User: The target is a carrier domain-containing protein from Actinomycetes.

Target sequence: MVSGNDPVPAGGRARMPRTEVERRIAAVWTDVLGVARIGLDDGFFALGGNSLQAVRVAARLAAQGLPATAGHLFNAPTVAELATELTASPEPDIPRLPRIPRTRP

Starting binder: SKEELIRAVVDAMYDYLRQQGFPEESAKKIVKAMEEKLEEKIAKAEGERSVYEALDKFFDIFEKIVKKLKKRQ

Structure prediction before any mutation:
């Protein structure tokens, strides 16, 4: 049983990572950026991240089985947004091109 | 995939060099040379953890090279 902390660093109620994916993202960002206590709505670039660090983050997450790319960070720059992208479909449904149906009426 | 990772690294290296003040042609030449080295290191890595470790070391080397090249400007 883990006793929870209640870190509320940003004066208001910061949304903190809760899911495993969110926690992994936050941990990787902490390691790469050297920033503690990353909340769900913190932006990677707002925290001082640059494009080289974005690739380092994406590579570390990919090594853990989270298929991140640097493009994800540019388009989904918060922990919450990135977690949503990475959990939505790690193998997305291959877009089915409309095929001629096999109906022969 | 390793190819998608390499492309992302190549793009990030270019952006980083431009932020450091390198002209476009110089940045392209440096990135092309580093891409070949990156591809060799990634190809030799066995397993995802080894790829990550090789990449992290590669980034450290790349940043050091960039700092040395900036001193020559």
């Amino acid at each position: 049983m883990v006793s929870g902390n209640d870190p509320v660093p940003a004066g208001g109620r910061a949304r903190m990572p809760r899911t495993e994916v969110e926690r992994r993202i936050a941990a990787v960002w902490t390691d790469v950026l050297g920033v503690a206590r990353i909340g769900l709505d913190d932006g990677f670039f707002a925290l001082g991240g640059n494009s080289l660090q974005a690739v380092r983050v994406a590579a570390r997450l990919a090594a853990q089985g989270l298929p991140a790319t640097a493009g994800h960070l540019f388009n989904a720059p918060t922990v919450a947004e990135l977690a949503t992208e990475l959990t939505a479909s790690p193998e997305p449904d291959i877009p089915r091109l409309p095929r001629i149906p096999r109906t022969r009426p | 995939s390793k190819e998608e990772l390499i492309r992302a690294v190549v793009d990030a290296m270019y952006d980083y060099l431009r932020q450091q003040g390198f002209p476009e042609e110089s940045a392209k030449k440096i990135v092309k040379a580093m891409e070949e080295k990156l591809e060799e290191k990634i190809a030799k890595a066995e397993g995802e953890r080894s790829v990550y470790e090789a990449l992290d070391k590669f980034f450290d080397i790349f940043e050091k090279i960039v700092k040395k090249l900036k001193k020559r400007q």

Model: Every structure and binding outcome discussed here is predicted by computation rather than measured.

User: Would D to I at binder position 15 make predicted binding weaker or stronger?

Model: Probably neither. This first-helix mutation removes a charge, but neither version docks convincingly, so there are no contacts to compare. The starting binder remains the running best.

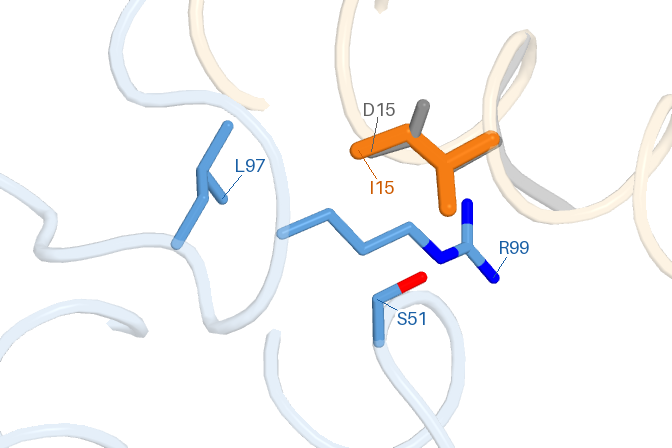
D to I at 15 near target S51, L97 and R99, with old side chains gray, new ones orange and target residues blue. Dashes in these pictures mark polar contacts in a single prediction; the description keeps to bonds found in a majority of the models.

User: What's the effect of V to T at position 9, D to N at 15, E to A at 48 and L to K at 55?

Model: Negative, by prediction. Two hydrophobic helix residues become polar and two acids disappear. With docking still unresolved, contacts can't explain the decline, and the mutant is dropped.

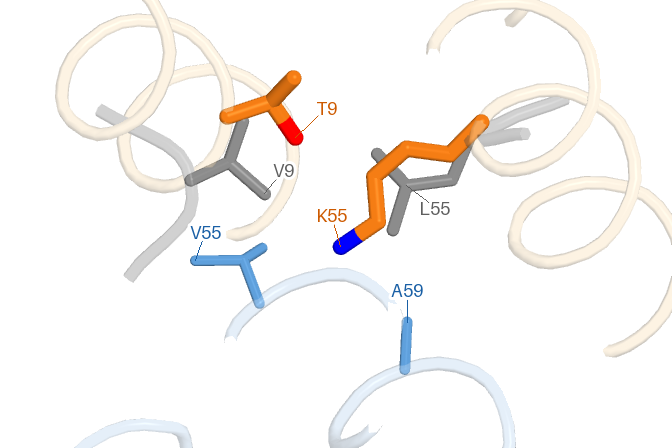
L to K at 55 and V to T at 9, with target V55 and A59.

User: Tell me if D to E at position 56 with F to L at 59 compromises predicted binding.

Model: It doesn't; predicted binding strengthens, giving a new running best. A credible complex appears, with the third helix against the target. Binder E56 forms salt bridges with target R56 and R60, while binder L59 rests on target L52 and R56. Glutamate's longer reach and leucine's smaller bulk may both help.

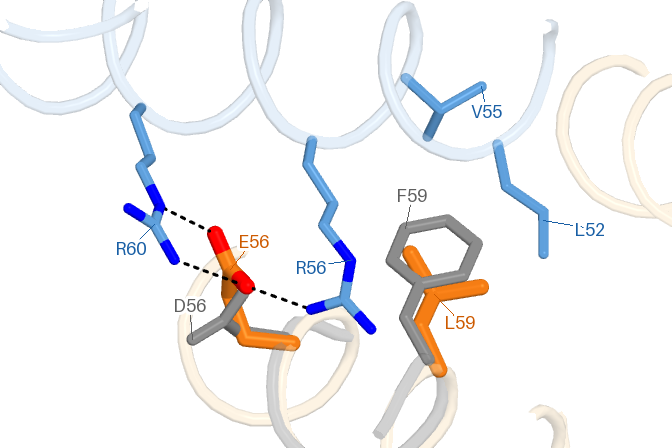
F to L at 59 and D to E at 56, with target L52, V55, R56 and R60.

User: Do L to Q at position 5 and Q to Y at 19 make a better or worse binder?

Model: A worse one, as modelled. In the first helix, binder L5 lies against target L97 and P98, a hydrophobic contact that glutamine gives up. Binder position 19 goes from grazing target N50 to resting on P101. The binder also shifts, breaking its D15 salt bridge to target R104.

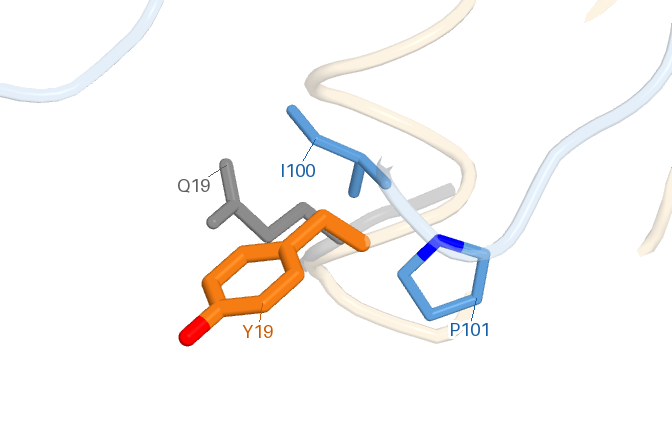
Q to Y at 19, with target I100 and P101.

User: If we swap E to W at position 56, is the binder expected to hold on any differently?

Model: Yes, its predicted hold weakens. Tryptophan lies against target R56 and R60 but cannot form glutamate's salt bridges. The binder moves, and its R49 gains a hydrogen bond to the target's A63 backbone, apparently too little to replace the charge pairing.

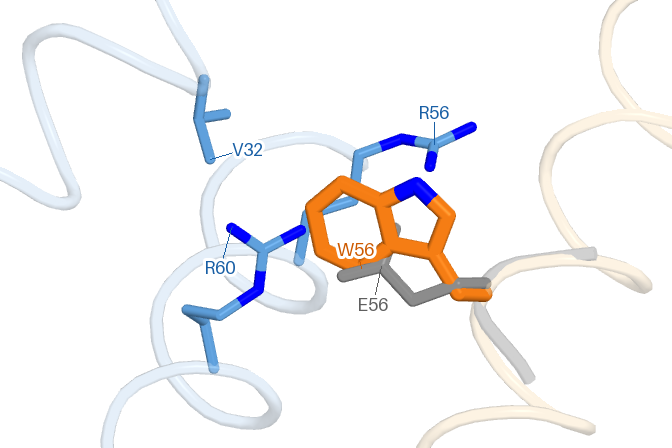
E to W at 56, with target V32, R56 and R60.

User: Is the mutant with M to V at position 13 and E to A at 63 predicted to bind weaker than the running best, or stronger?

Model: Much weaker, most likely, with no reliable docking left. Binder M13 only brushes target L52, whereas third-helix E63 sits against it and pairs with target R56. Losing that acid is the likelier cause, though the mutations aren't separated.

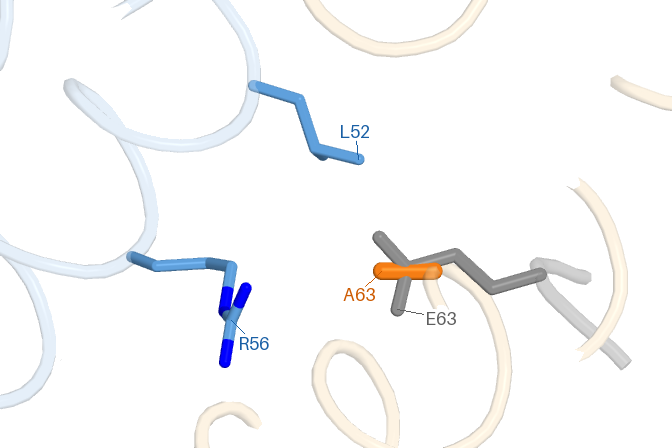
E to A at 63, with target L52 and R56.

User: What's the effect of L to I at position 5, R to K at 18, Y to F at 52 and E to K at 63?

Model: Strongly negative in the prediction, and docking becomes uncertain. Binder R18 has no lasting contact to lose, but L5 touches target L97 and P98, and binder Y52 covers target A59, A62, A63 and P95. Those three mutations are conservative. The fourth reverses a charge facing target R56, making repulsion a plausible cause.

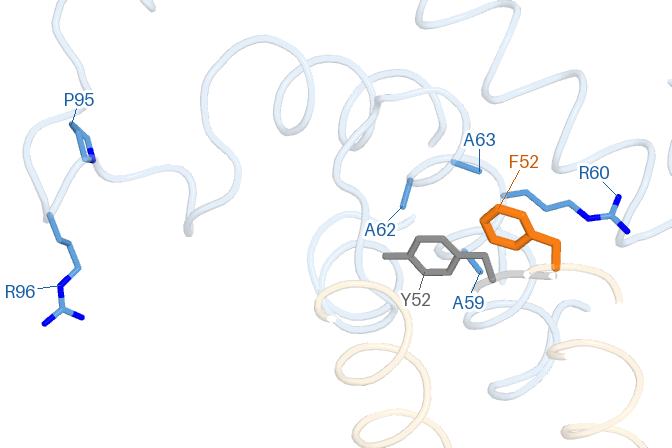
Y to F at 52, with target A59, A62, A63 and P95.

User: Does A to E at position 8 compromise modelled binding?

Model: No, predicted binding improves, and this becomes the running best. The binder's first-helix alanine touches target P98; the glutamate instead hydrogen-bonds to the target's A70 backbone. The binder repositions and loses its D15 salt bridge to target R104, so the new anchor seems to be worth more.

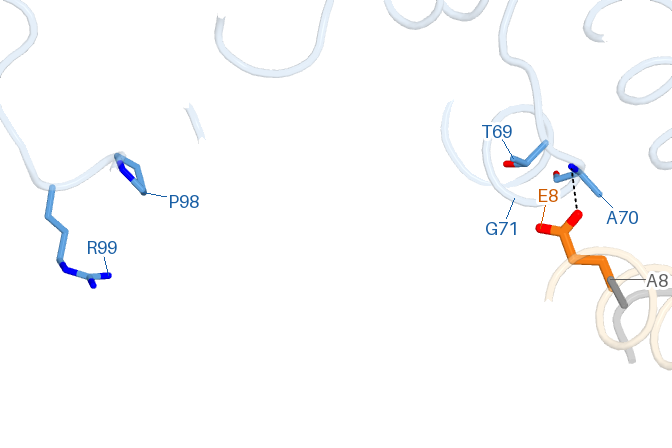
A to E at 8, with target A70, G71 and P98.

User: Do E to D at position 8 and V to L at 9 give a better or worse binder?

Model: A worse one is expected. Aspartate still touches target A70 but loses the hydrogen bond, perhaps because it is one carbon shorter. Binder L9 meets target V55 more fully than valine does, and binder A12 gains contact with target L52, yet this added packing apparently doesn't compensate.

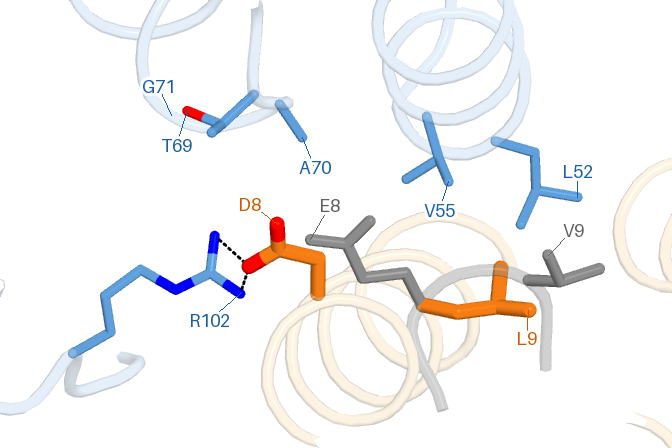
E to D at 8 and V to L at 9, with target L52, V55 and A70.

User: With E to D at position 8, A to P at 12, M to E at 13 and L to I at 59, does the computed hold change?

Model: Yes, the predicted hold is far weaker, with no dependable complex. Besides shortening the binder's E8 anchor, this puts helix-breaking proline against target S51, a charge beside target L52, and a differently branched side chain against target V55 and R56. Any of these could contribute.

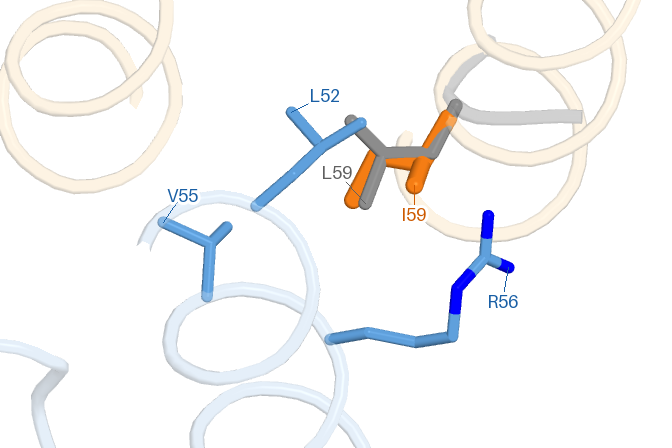
L to I at 59, overlaid on the earlier complex with target L52, V55 and R56.

User: Would E to K at position 56 with E to L at 63 make predicted binding weaker or stronger?

Model: Far weaker, most likely, and the binder no longer docks reliably. Both glutamates pair with target R56, and binder E56 also pairs with target R60. Leucine cannot replace a salt bridge, and lysine probably repels these arginines.

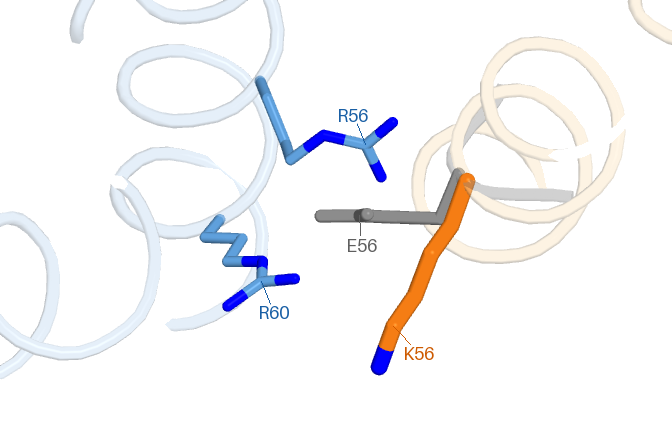
E to K at 56, overlaid on the earlier complex with target R56 and R60.

User: What's the effect of D to M at position 11 and D to I at 15?

Model: Positive, as computed, and both enter the running best. Binder I15 settles against target S51, which aspartate only skims, while position 11 has no consistent contact either way. Binder A12 gains a backbone hydrogen bond to target S51, and binder E56 now packs against target R56. Isoleucine alone makes no difference in the starting binder, so any benefit may need an established interface or the methionine.

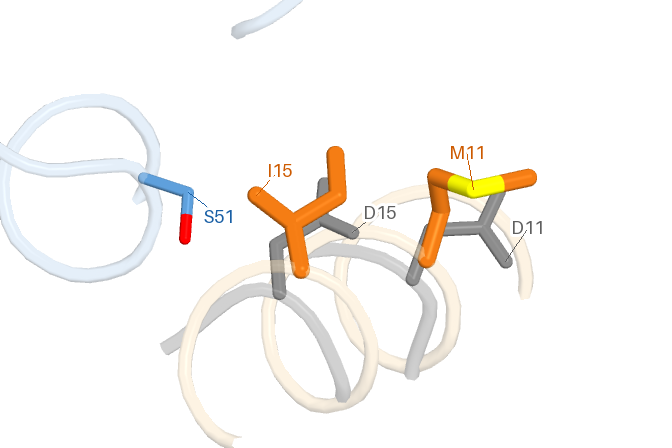
D to I at 15 and D to M at 11, with target S51.

User: Tell me if P to S at position 23 with L to V at 55 compromises predicted binding.

Model: It doesn't; modelled binding is stronger, and both are kept. Binder position 23 is in a loop and has no stable target contact. In the third helix, valine touches target V55 less than leucine does, while binder M11 now reaches target F74. A smaller side chain might ease the fit, but the contacts don't settle the cause.

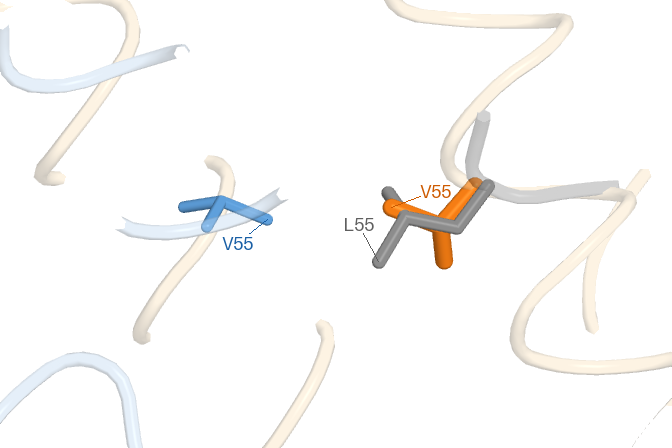
L to V at 55, with target V55.

User: Do E to R at position 4, V to T at 9, G to T at 47 and R to L at 49 make a better or worse binder?

Model: A better one, by prediction, so all four carry forward. Binder R4 now lies against target T69, and binder L49 against target A63, a natural hydrophobic partner; neither predecessor makes lasting contact. Binder position 9 still just grazes target V55, and loop position 47 stays unengaged. The new contacts may explain the gain, though no mutation is isolated.

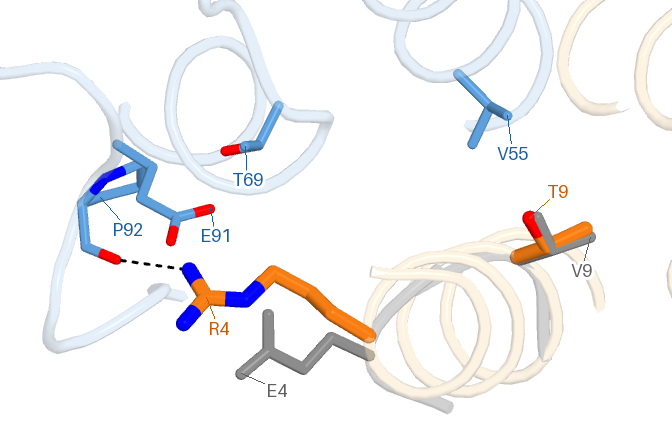
E to R at 4 and V to T at 9, with target V55 and T69.

User: If we swap E to H at position 8, Y to F at 16, E to M at 56 and F to M at 62, is the binder predicted to hold differently?

Model: Yes, its expected hold is much weaker. Binder H8 touches target T69 but loses the hydrogen bonds to the A70 and G71 backbone. Binder M56 touches target R60 without either salt bridge. Binder M62 abandons target L52, and binder A12 leaves target F74. Binder F16 preserves tyrosine's contacts with target N50, S51 and L52. Extra packing by binder T9 and M13 seems unable to offset the losses.

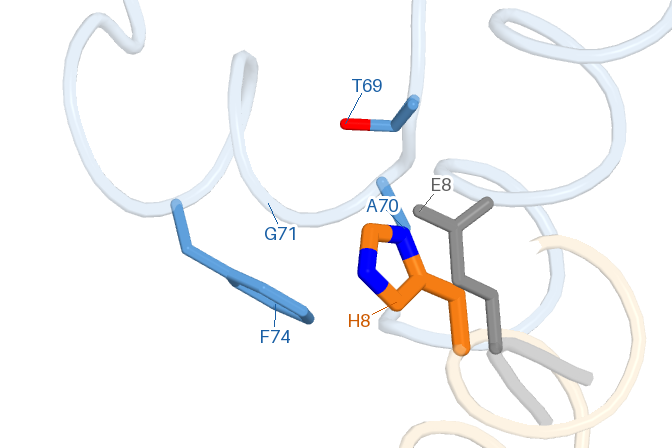
E to H at 8, with target T69, A70, G71 and F74.

User: Is the mutant with Y to I at position 52 expected to bind weaker than the running best, or stronger?

Model: Weaker, most likely. The binder's tyrosine spans target A59, A62 and A63, while isoleucine misses A62. Binder L49 also loses target A63. This patch of small side chains seems to suit a broad ring.

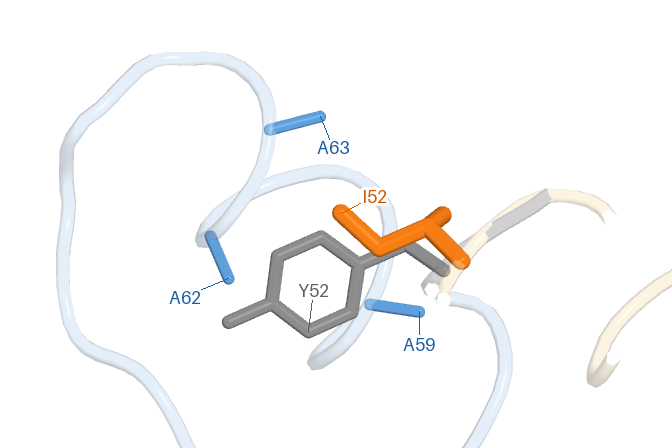
Y to I at 52, with target A59, A62 and A63.

User: Which design comes out best, and what does this target want?

Model: The best is the mutant that introduces R4, T9, T47 and L49, with a confidently modelled interface and far better predicted binding than the start.

Its sequence: SKERLIRETVMAMYIYLRQQGFSEESAKKIVKAMEEKLEEKIAKAETELSVYEAVEKFLDIFEKIVKKLKKRQ

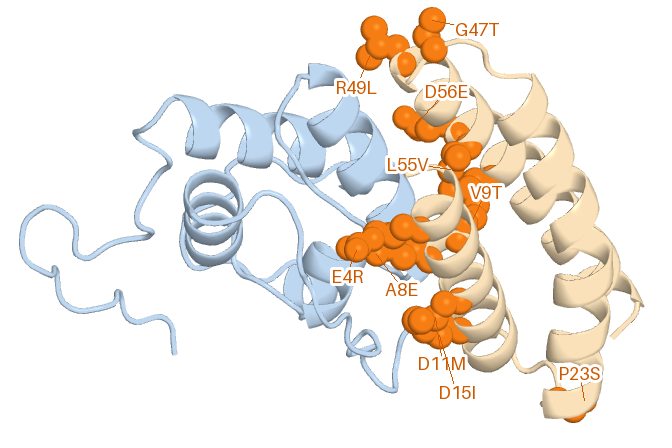
The final complex, with the target pale blue, the binder pale orange and mutated side chains as orange spheres.

The predictions favor acids on the binder's third helix: E56, D60 and E63 all pair with target R56, and E56 also with target R60. Around them, they favor hydrophobic side chains, with binder L49 and aromatic Y52 on the target's alanine patch, binder L59 on target V55, and binder F62 on target L52.

On the first helix, they favor a full-length glutamate at 8 for the target's A70 and G71 backbone. Binder A12, I15 and aromatic Y16 gather around target S51, while binder M11 meets target F74 and binder R4 meets target T69.

They argue against neutral or positive residues at binder positions 56 and 63, shortening or replacing binder E8, and shrinking binder Y52. Proline at 12 is also suspect, though like several of these mutations it appears only alongside others.